Interviewer: The target is a bacterial sulfurtransferase, and the binder is a nanobody, each numbered sequentially along its chain.

Target: MAQICGAEVDEEGFLVDLKDWNEDICKQMAADDGVELTDEHWDVINFLREYFEEYQIAPAVRVLTKAIAKRMGKDKGNSKYLYSLFPYGPGKQGCRFAGLPKPTGCI

Starting nanobody: QLQLVESGGGLVQAGGSMRLSCAASGFDFEYWMGWHRQAPGKQRELVAKISFFGIKYDDSVKGRFTISRDNTKNTVYLQMNSLKVEDTAVYYCAALYYKGASRTIYWGQGTQVTVSS

In silico complex, binder last:
Amino acid sequence: MAQICGAEVDEEGFLVDLKDWNEDICKQMAADDGVELTDEHWDVINFLREYFEEYQIAPAVRVLTKAIAKRMGKDKGNSKYLYSLFPYGPGKQGCRFAGLPKPTGCI
Amino acid sequence: QLQLVESGGGLVQAGGSMRLSCAASGFDFEYWMGWHRQAPGKQRELVAKISFFGIKYDDSVKGRFTISRDNTKNTVYLQMNSLKVEDTAVYYCAALYYKGASRTIYWGQGTQVTVSS
Repeated sequence: MAQICGAEVDEEGFLVDLKDWNEDICKQMAADDGVELTDEHWDVINFLREYFEEYQIAPAVRVLTKAIAKRMGKDKGNSKYLYSLFPYGPGKQGCRFAGLPKPTGCI
Repeated sequence: QLQLVESGGGLVQAGGSMRLSCAASGFDFEYWMGWHRQAPGKQRELVAKISFFGIKYDDSVKGRFTISRDNTKNTVYLQMNSLKVEDTAVYYCAALYYKGASRTIYWGQGTQVTVSS
């Protein structure tokens, strides 16, 4: 049984109990992946968490890129920029860092 | 300094209209800004909010209330039409702010709306 900061994770590193999520868990997941979290990473993570709070599902990539364009500018509202923040996939890696369920679609 | 300042409340007859304003200063509204209300003896409840995801209204005000945002003034408005006595409450402006993972809802001081029959 794998753990991160005392919380249980599945085989792919997603939280088993989403209520366990906290900042330290997020930071440790990022460190394990070699990602240094910046304000831009937190902007995406916070968006994902707010979207999930509202809709109980992760956003589609198109929804995420549109939101990022409004927030950070059109030049950053695209998959290329999101992959620069989340090299292992802005949907999968982003949801894992945000303490959300594994997305069913490919991002 | 993060501040929300409401204005526009007061007394109005049932069937009438009123517009509330909320001016924000000192922070970006990256996720949502909106209005809640609290009637005497009741819990504070969402009335309307505007976010990146769109606009959400409580069912009791749909079709009567309209939320809008002026990004150049960082101000959110609530247009209230066809007011009912049941709409009487203190109306609070609210905004969601993040600092890293830290999520905080900021509240204004509130403005009284009284709807008389």

Designer: Every structure and binding outcome here is computed rather than measured.

Interviewer: What happens on changing the binder's tyrosine 98 to proline, in CDR3?

Designer: Predicted affinity falls sharply. Tyr98 rests against the target's Asn46 and Glu50 and hydrogen-bonds to Glu50, whereas the proline design has no reliably modelled binding position. Proline lacks the aromatic ring and hydroxyl, and may also distort the loop.

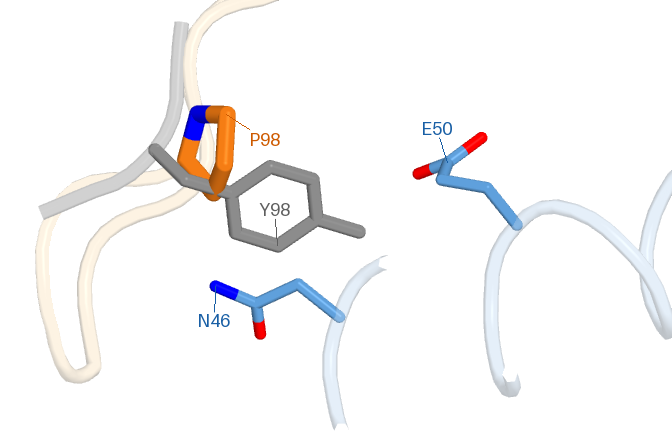
Tyrosine 98 to proline, overlaid on the earlier pose near target Asn46 and Glu50, with the old side chain gray, the new one orange and target residues blue. Throughout, dashed lines are the polar contacts of just the one model drawn; the text counts only contacts that most of the models share.

Interviewer: And glutamate 30 to tyrosine in CDR1, with alanine 101 to leucine in CDR3?

Designer: This design is expected to be a weaker binder than the start. Position 30 makes no lasting contact either way, and leucine reaches only the target residues alanine already meets, Glu23 and Trp42. The binder's Phe53 also loses touch with target Tyr55, which may contribute.

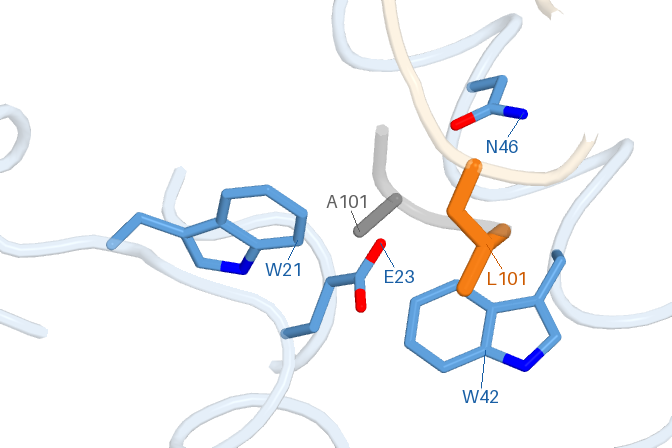
Alanine 101 to leucine, near target Glu23 and Trp42.

Interviewer: What about phenylalanine 29 to arginine in CDR1, with alanine 101 to tyrosine?

Designer: Predicted affinity rises, making this the running best. Phe29 has no stable contact, but Arg29 lies against target Arg71 and forms a backbone hydrogen bond to it. Tyr101 keeps target Glu23 and Trp42 and extends to the loop residues Trp21 and Asn22. Either substitution could supply the gain.

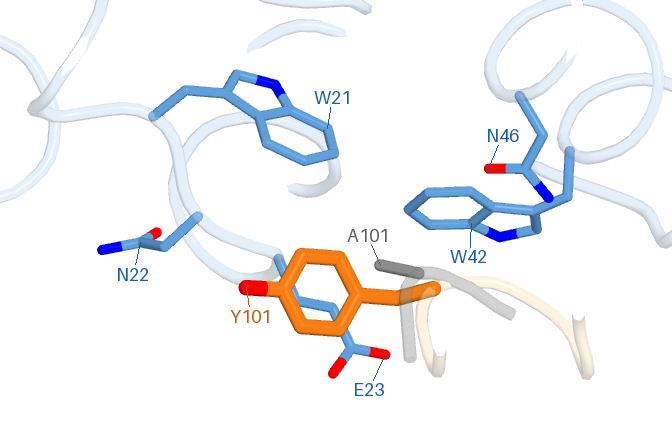
Alanine 101 to tyrosine, near target Trp21, Asn22, Glu23 and Trp42.

Interviewer: From there, phenylalanine 53 to valine in CDR2, and glycine 100 to tryptophan in CDR3?

Designer: A much weaker binder is expected, with no dependable placement on the target. Phe53 normally sits among the target's helical Phe47, Glu50, Tyr51 and Tyr55, while the Gly100 backbone hydrogen-bonds to target Asn46. Valine may underfill that aromatic patch, or tryptophan may crowd the loop.

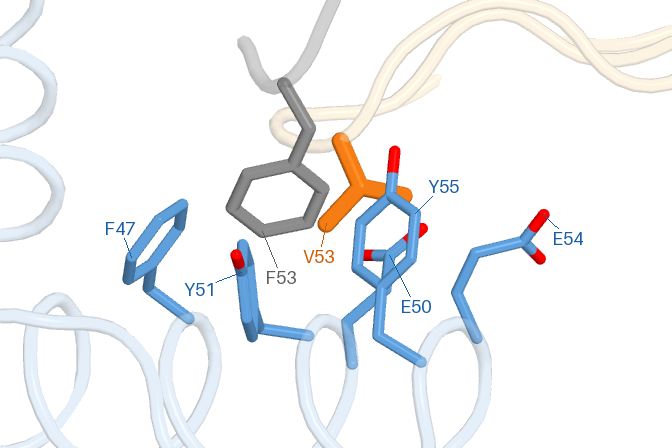
Phenylalanine 53 to valine, near target Phe47, Tyr51 and Tyr55.

Interviewer: How does glutamate 30 to serine fare?

Designer: Predicted affinity falls. Neither side chain consistently touches the target, and the binder's Tyr31 even gains a hydrogen bond to target Asp43, so the contacts don't explain the drop.

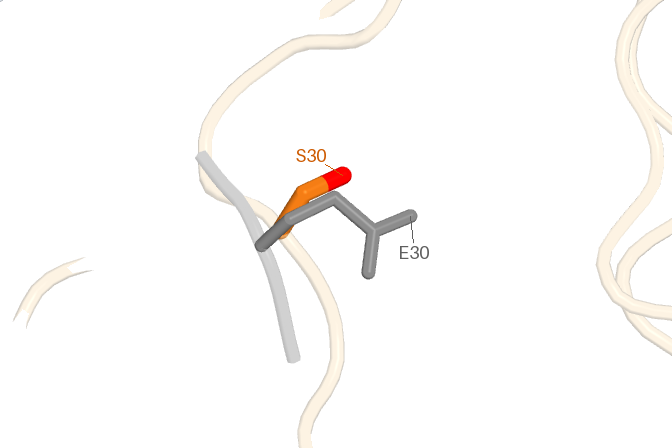
Glutamate 30 to serine, with no target residue close enough to draw.

Interviewer: And serine 51 to alanine, in CDR2?

Designer: Predicted affinity is essentially unchanged, so the running best keeps serine. Neither residue engages the target steadily. The neighbouring Phe52 picks up target Ala67, without evident benefit.

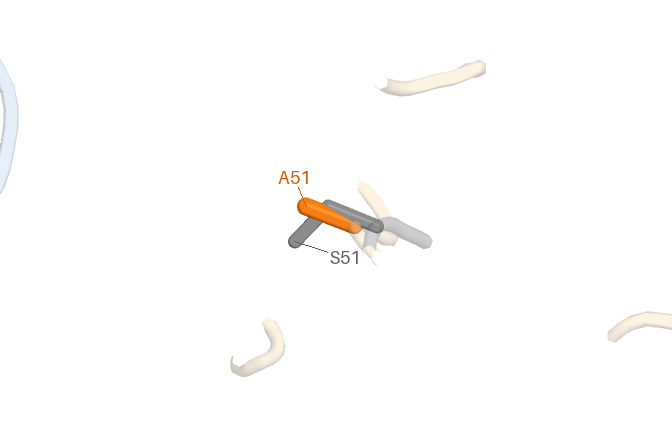
Serine 51 to alanine, with no target residue within drawing range.

Interviewer: What does tyrosine 101 to proline do?

Designer: The design is expected to be a weaker binder. Proline still meets target Glu23 and Trp42 but loses Trp21 and Asn22. This single substitution suggests that the tyrosine ring's longer reach matters.

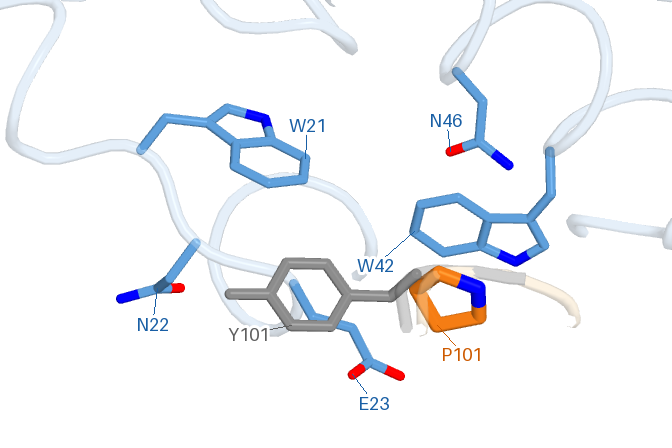
Tyrosine 101 to proline, near target Trp21, Asn22, Glu23 and Trp42.

Interviewer: And tyrosine 31 to leucine, in CDR1?

Designer: Predicted affinity falls. Tyr31 hydrogen-bonds to the backbone of target Asp43 and lies against Asn46, Phe47 and Arg71. Leucine holds none of these contacts, and the binder's Arg29 loses its backbone bond to Arg71. A new contact from binder Trp32 to target Glu50 apparently doesn't compensate.

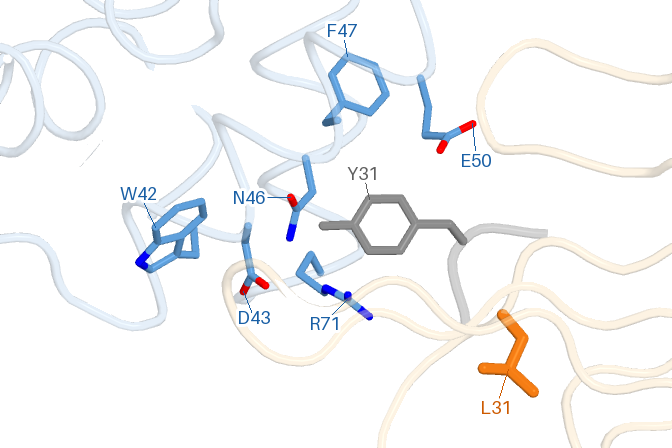
Tyrosine 31 to leucine, near target Asp43, Asn46, Phe47 and Arg71.

Interviewer: What about arginine 29 to tryptophan, with tyrosine 101 to serine?

Designer: Predicted affinity falls steeply. Trp29 stays against target Arg71 but lacks the backbone hydrogen bond. Ser101 gains a hydrogen bond to target Glu23 while giving up Trp21 and Asn22. Both losses plausibly count.

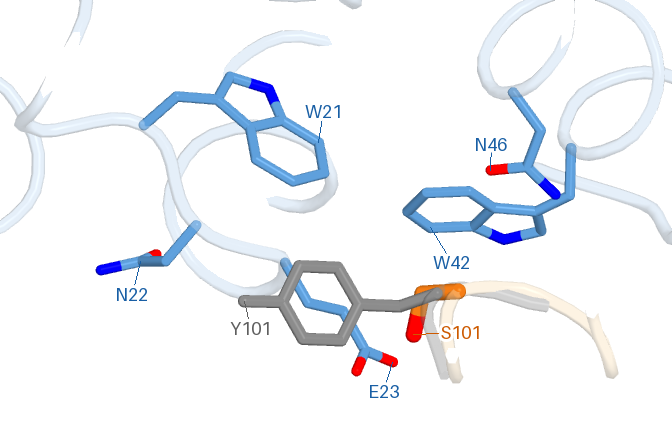
Tyrosine 101 to serine, near target Trp21, Asn22, Glu23 and Trp42.

Interviewer: And arginine 29 to tyrosine, with tyrosine 101 to alanine?

Designer: A weaker binder than the running best is expected. Tyr29 only grazes target Arg71, and alanine retreats to target Glu23 and Trp42. The binder's Phe53 gains a backbone hydrogen bond to target Tyr55, seemingly too little to offset this.

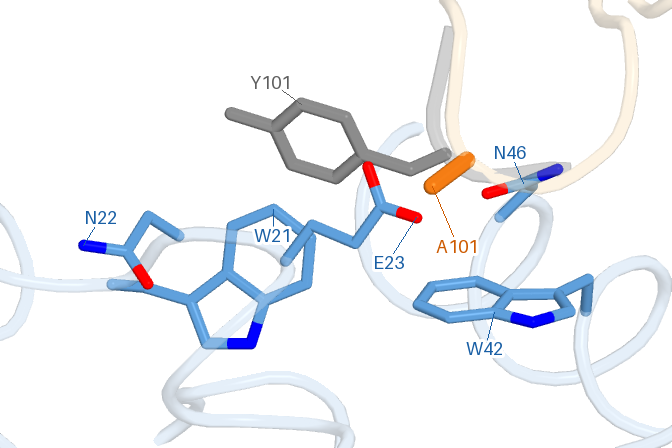
Tyrosine 101 to alanine, near target Trp21, Asn22, Glu23 and Trp42.

Interviewer: How about tyrosine 98 to phenylalanine, with tyrosine 101 to glutamate?

Designer: There is a large fall in predicted affinity. Without the hydroxyl, Phe98 loses the hydrogen bond to target Glu50, though its backbone finds Arg71. Glu101 forms a salt bridge with target Lys27 but keeps only Trp42 of the old patch. An exposed charge pair may be poor compensation for the ring's broad contact.

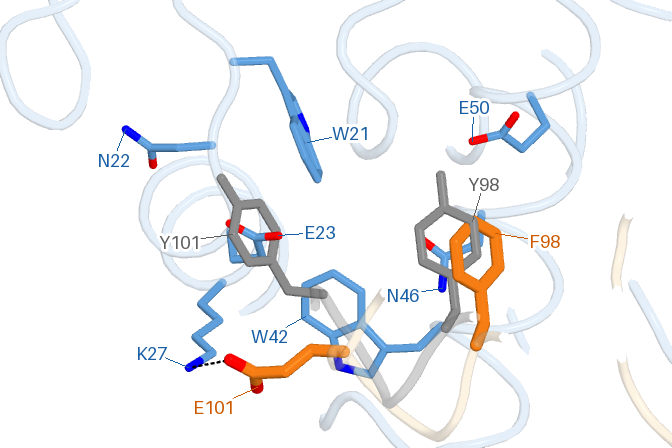
Tyrosine 101 to glutamate and tyrosine 98 to phenylalanine, near target Lys27, Trp42, Asn46 and Glu50.

Interviewer: What does arginine 29 to tyrosine do alone?

Designer: Predicted affinity falls. Tyrosine touches target Arg71 without the backbone hydrogen bond, and the binder's Tyr101 slips off target Trp21 and Asn22. Position 29 thus seems to influence how CDR3 sits too.

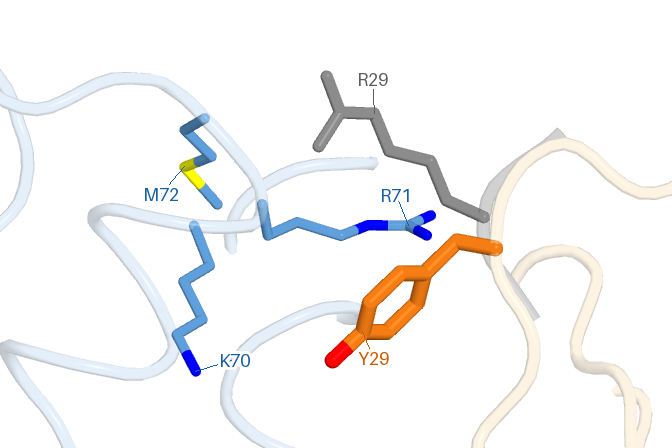
Arginine 29 to tyrosine, near target Lys70, Arg71 and Met72.

Interviewer: And leucine 96 to tryptophan with tyrosine 98 to phenylalanine, both in CDR3?

Designer: This is expected to be a far weaker binder, and no convincing bound arrangement emerges. Both original residues contact target Glu50. Added bulk and a missing hydroxyl could each disturb that site, but their effects aren't separated.

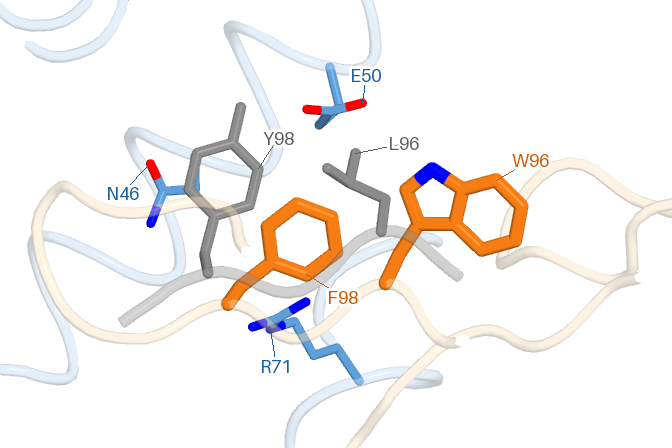
Tyrosine 98 to phenylalanine and leucine 96 to tryptophan, near target Asn46, Glu50 and Arg71.

Interviewer: What about glutamate 30 to serine, with phenylalanine 52 to aspartate in CDR2?

Designer: Predicted affinity rises, and both substitutions join the running best. Position 30, previously unengaged, makes a backbone hydrogen bond to target Arg71. Position 52 trades contact with target Phe47 for a backbone bond to Lys70, and binder Phe53 adds one to target Tyr55. Serine alone lowers predicted affinity, so aspartate appears decisive in this pairing, perhaps because its charge suits the basic Lys70 and Arg71.

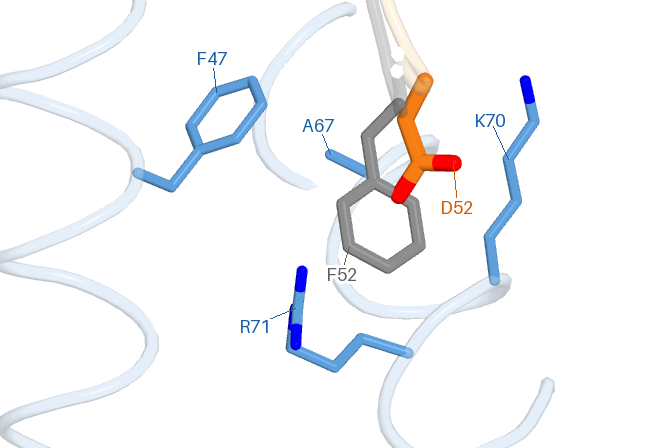
Phenylalanine 52 to aspartate, near target Phe47, Ala67, Lys70 and Arg71.

Interviewer: From that design, tyrosine 31 to threonine and tyrosine 101 to glutamate?

Designer: Predicted affinity falls sharply. The binder shifts, with Thr31 merely brushing target Arg71 and Glu101 again trading most of tyrosine's patch for target Lys27. Binder Tyr98 loses its hydrogen bond to target Glu50. New salt bridges from binder Arg29 and Asp52 to target Asp43 and Lys70, respectively, don't rescue it.

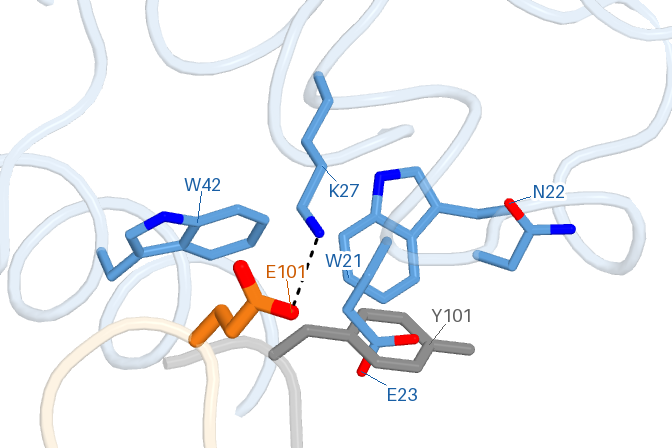
Tyrosine 101 to glutamate, near target Trp21, Glu23, Lys27 and Trp42.

Interviewer: And phenylalanine 53 to valine, with tyrosine 101 to lysine?

Designer: A much weaker binder is expected. Valine still nestles against target Phe47 and Tyr51 but covers less of the helix, and binder Lys56 loses its salt bridge to target Glu54. Lys101 gives up target Trp21 and Asn22 and sits near Lys27, where like charges probably repel.

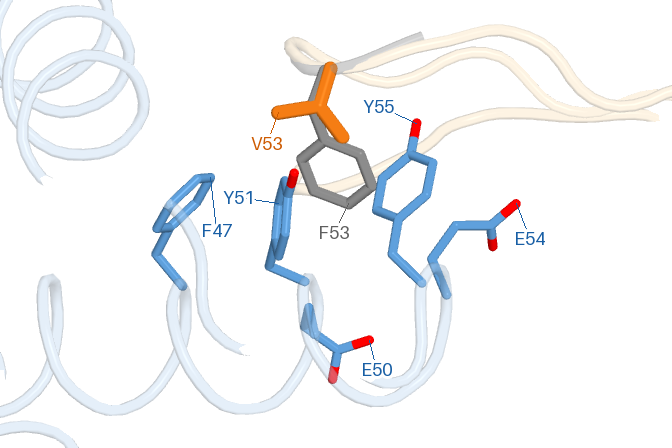
Phenylalanine 53 to valine, near target Phe47, Glu50, Tyr51, Glu54 and Tyr55.

Interviewer: What does tyrosine 31 to glycine do?

Designer: Predicted affinity rises, giving a new running best. Glycine surrenders tyrosine's contacts and only skims target Glu50, and binder Leu96 and Tyr98 no longer press against that glutamate. However, binder Arg29 now lies against target Asp39 and forms salt bridges with Glu40 and Asp43. Glycine's flexibility may let CDR1 settle onto this acidic patch. Leucine at 31 produces no such bridges, so simply removing the ring seems insufficient.

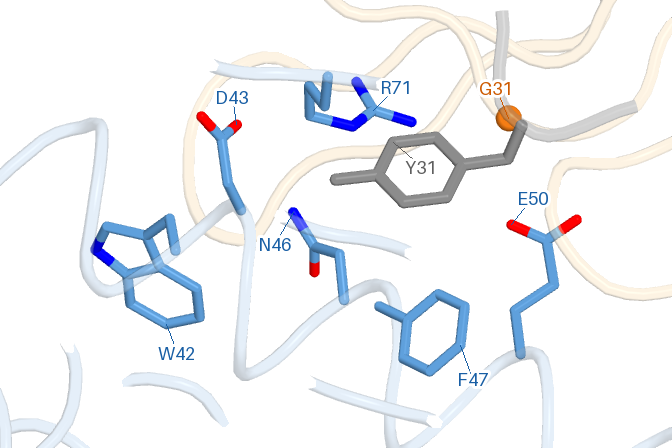
Tyrosine 31 to glycine, near target Asp43, Asn46, Phe47, Glu50 and Arg71.

Interviewer: Which design is best overall?

Designer: That one, which is expected to be a far stronger binder than the start. It carries phenylalanine 29 to arginine, glutamate 30 to serine, tyrosine 31 to glycine, phenylalanine 52 to aspartate and alanine 101 to tyrosine, and its interface is modelled with confidence.

Final nanobody: QLQLVESGGGLVQAGGSMRLSCAASGFDRSGWMGWHRQAPGKQRELVAKISDFGIKYDDSVKGRFTISRDNTKNTVYLQMNSLKVEDTAVYYCAALYYKGYSRTIYWGQGTQVTVSS

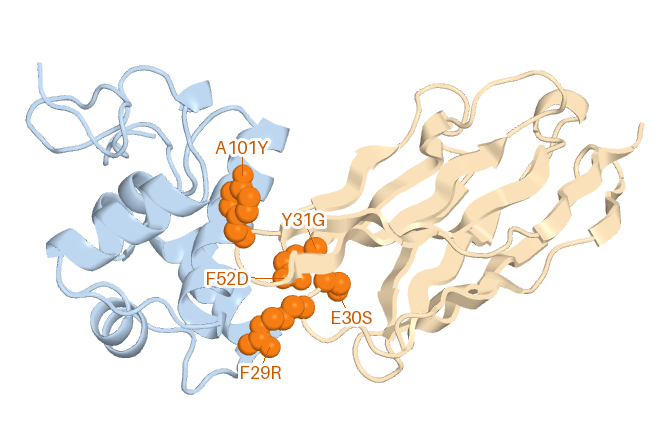
The whole final complex, with the target pale blue, the binder pale orange and side chains that differ from the start as orange spheres.

Interviewer: So what does this target want from a binder?

Designer: The predictions favor three aromatic residues on the binder. Phe53 covers the target's Phe47, Tyr51 and Tyr55, Tyr101 spans target Trp21 through Glu23 and Trp42, and Tyr98 hydrogen-bonds to target Glu50. The case for Phe53 and for Tyr98's hydroxyl rests on paired substitutions.

They also favor complementary charges: binder Arg29 with target Glu40 and Asp43, and binder Asp52 with target Arg71. The binder's Lys49 and Lys56 pair with target Glu54, and its Arg103 with target Glu53, though those three are never varied. Small residues complete the fit, with Ser30 alongside Asp52, glycine at 31, and Gly100 bonding through its backbone to target Asn46.

The predictions disfavor proline at 98, leucine at 31, aromatics at 29, and small or charged residues at 101. Designs adding tryptophan at 96 or 100 also fare poorly, although each carries a second substitution.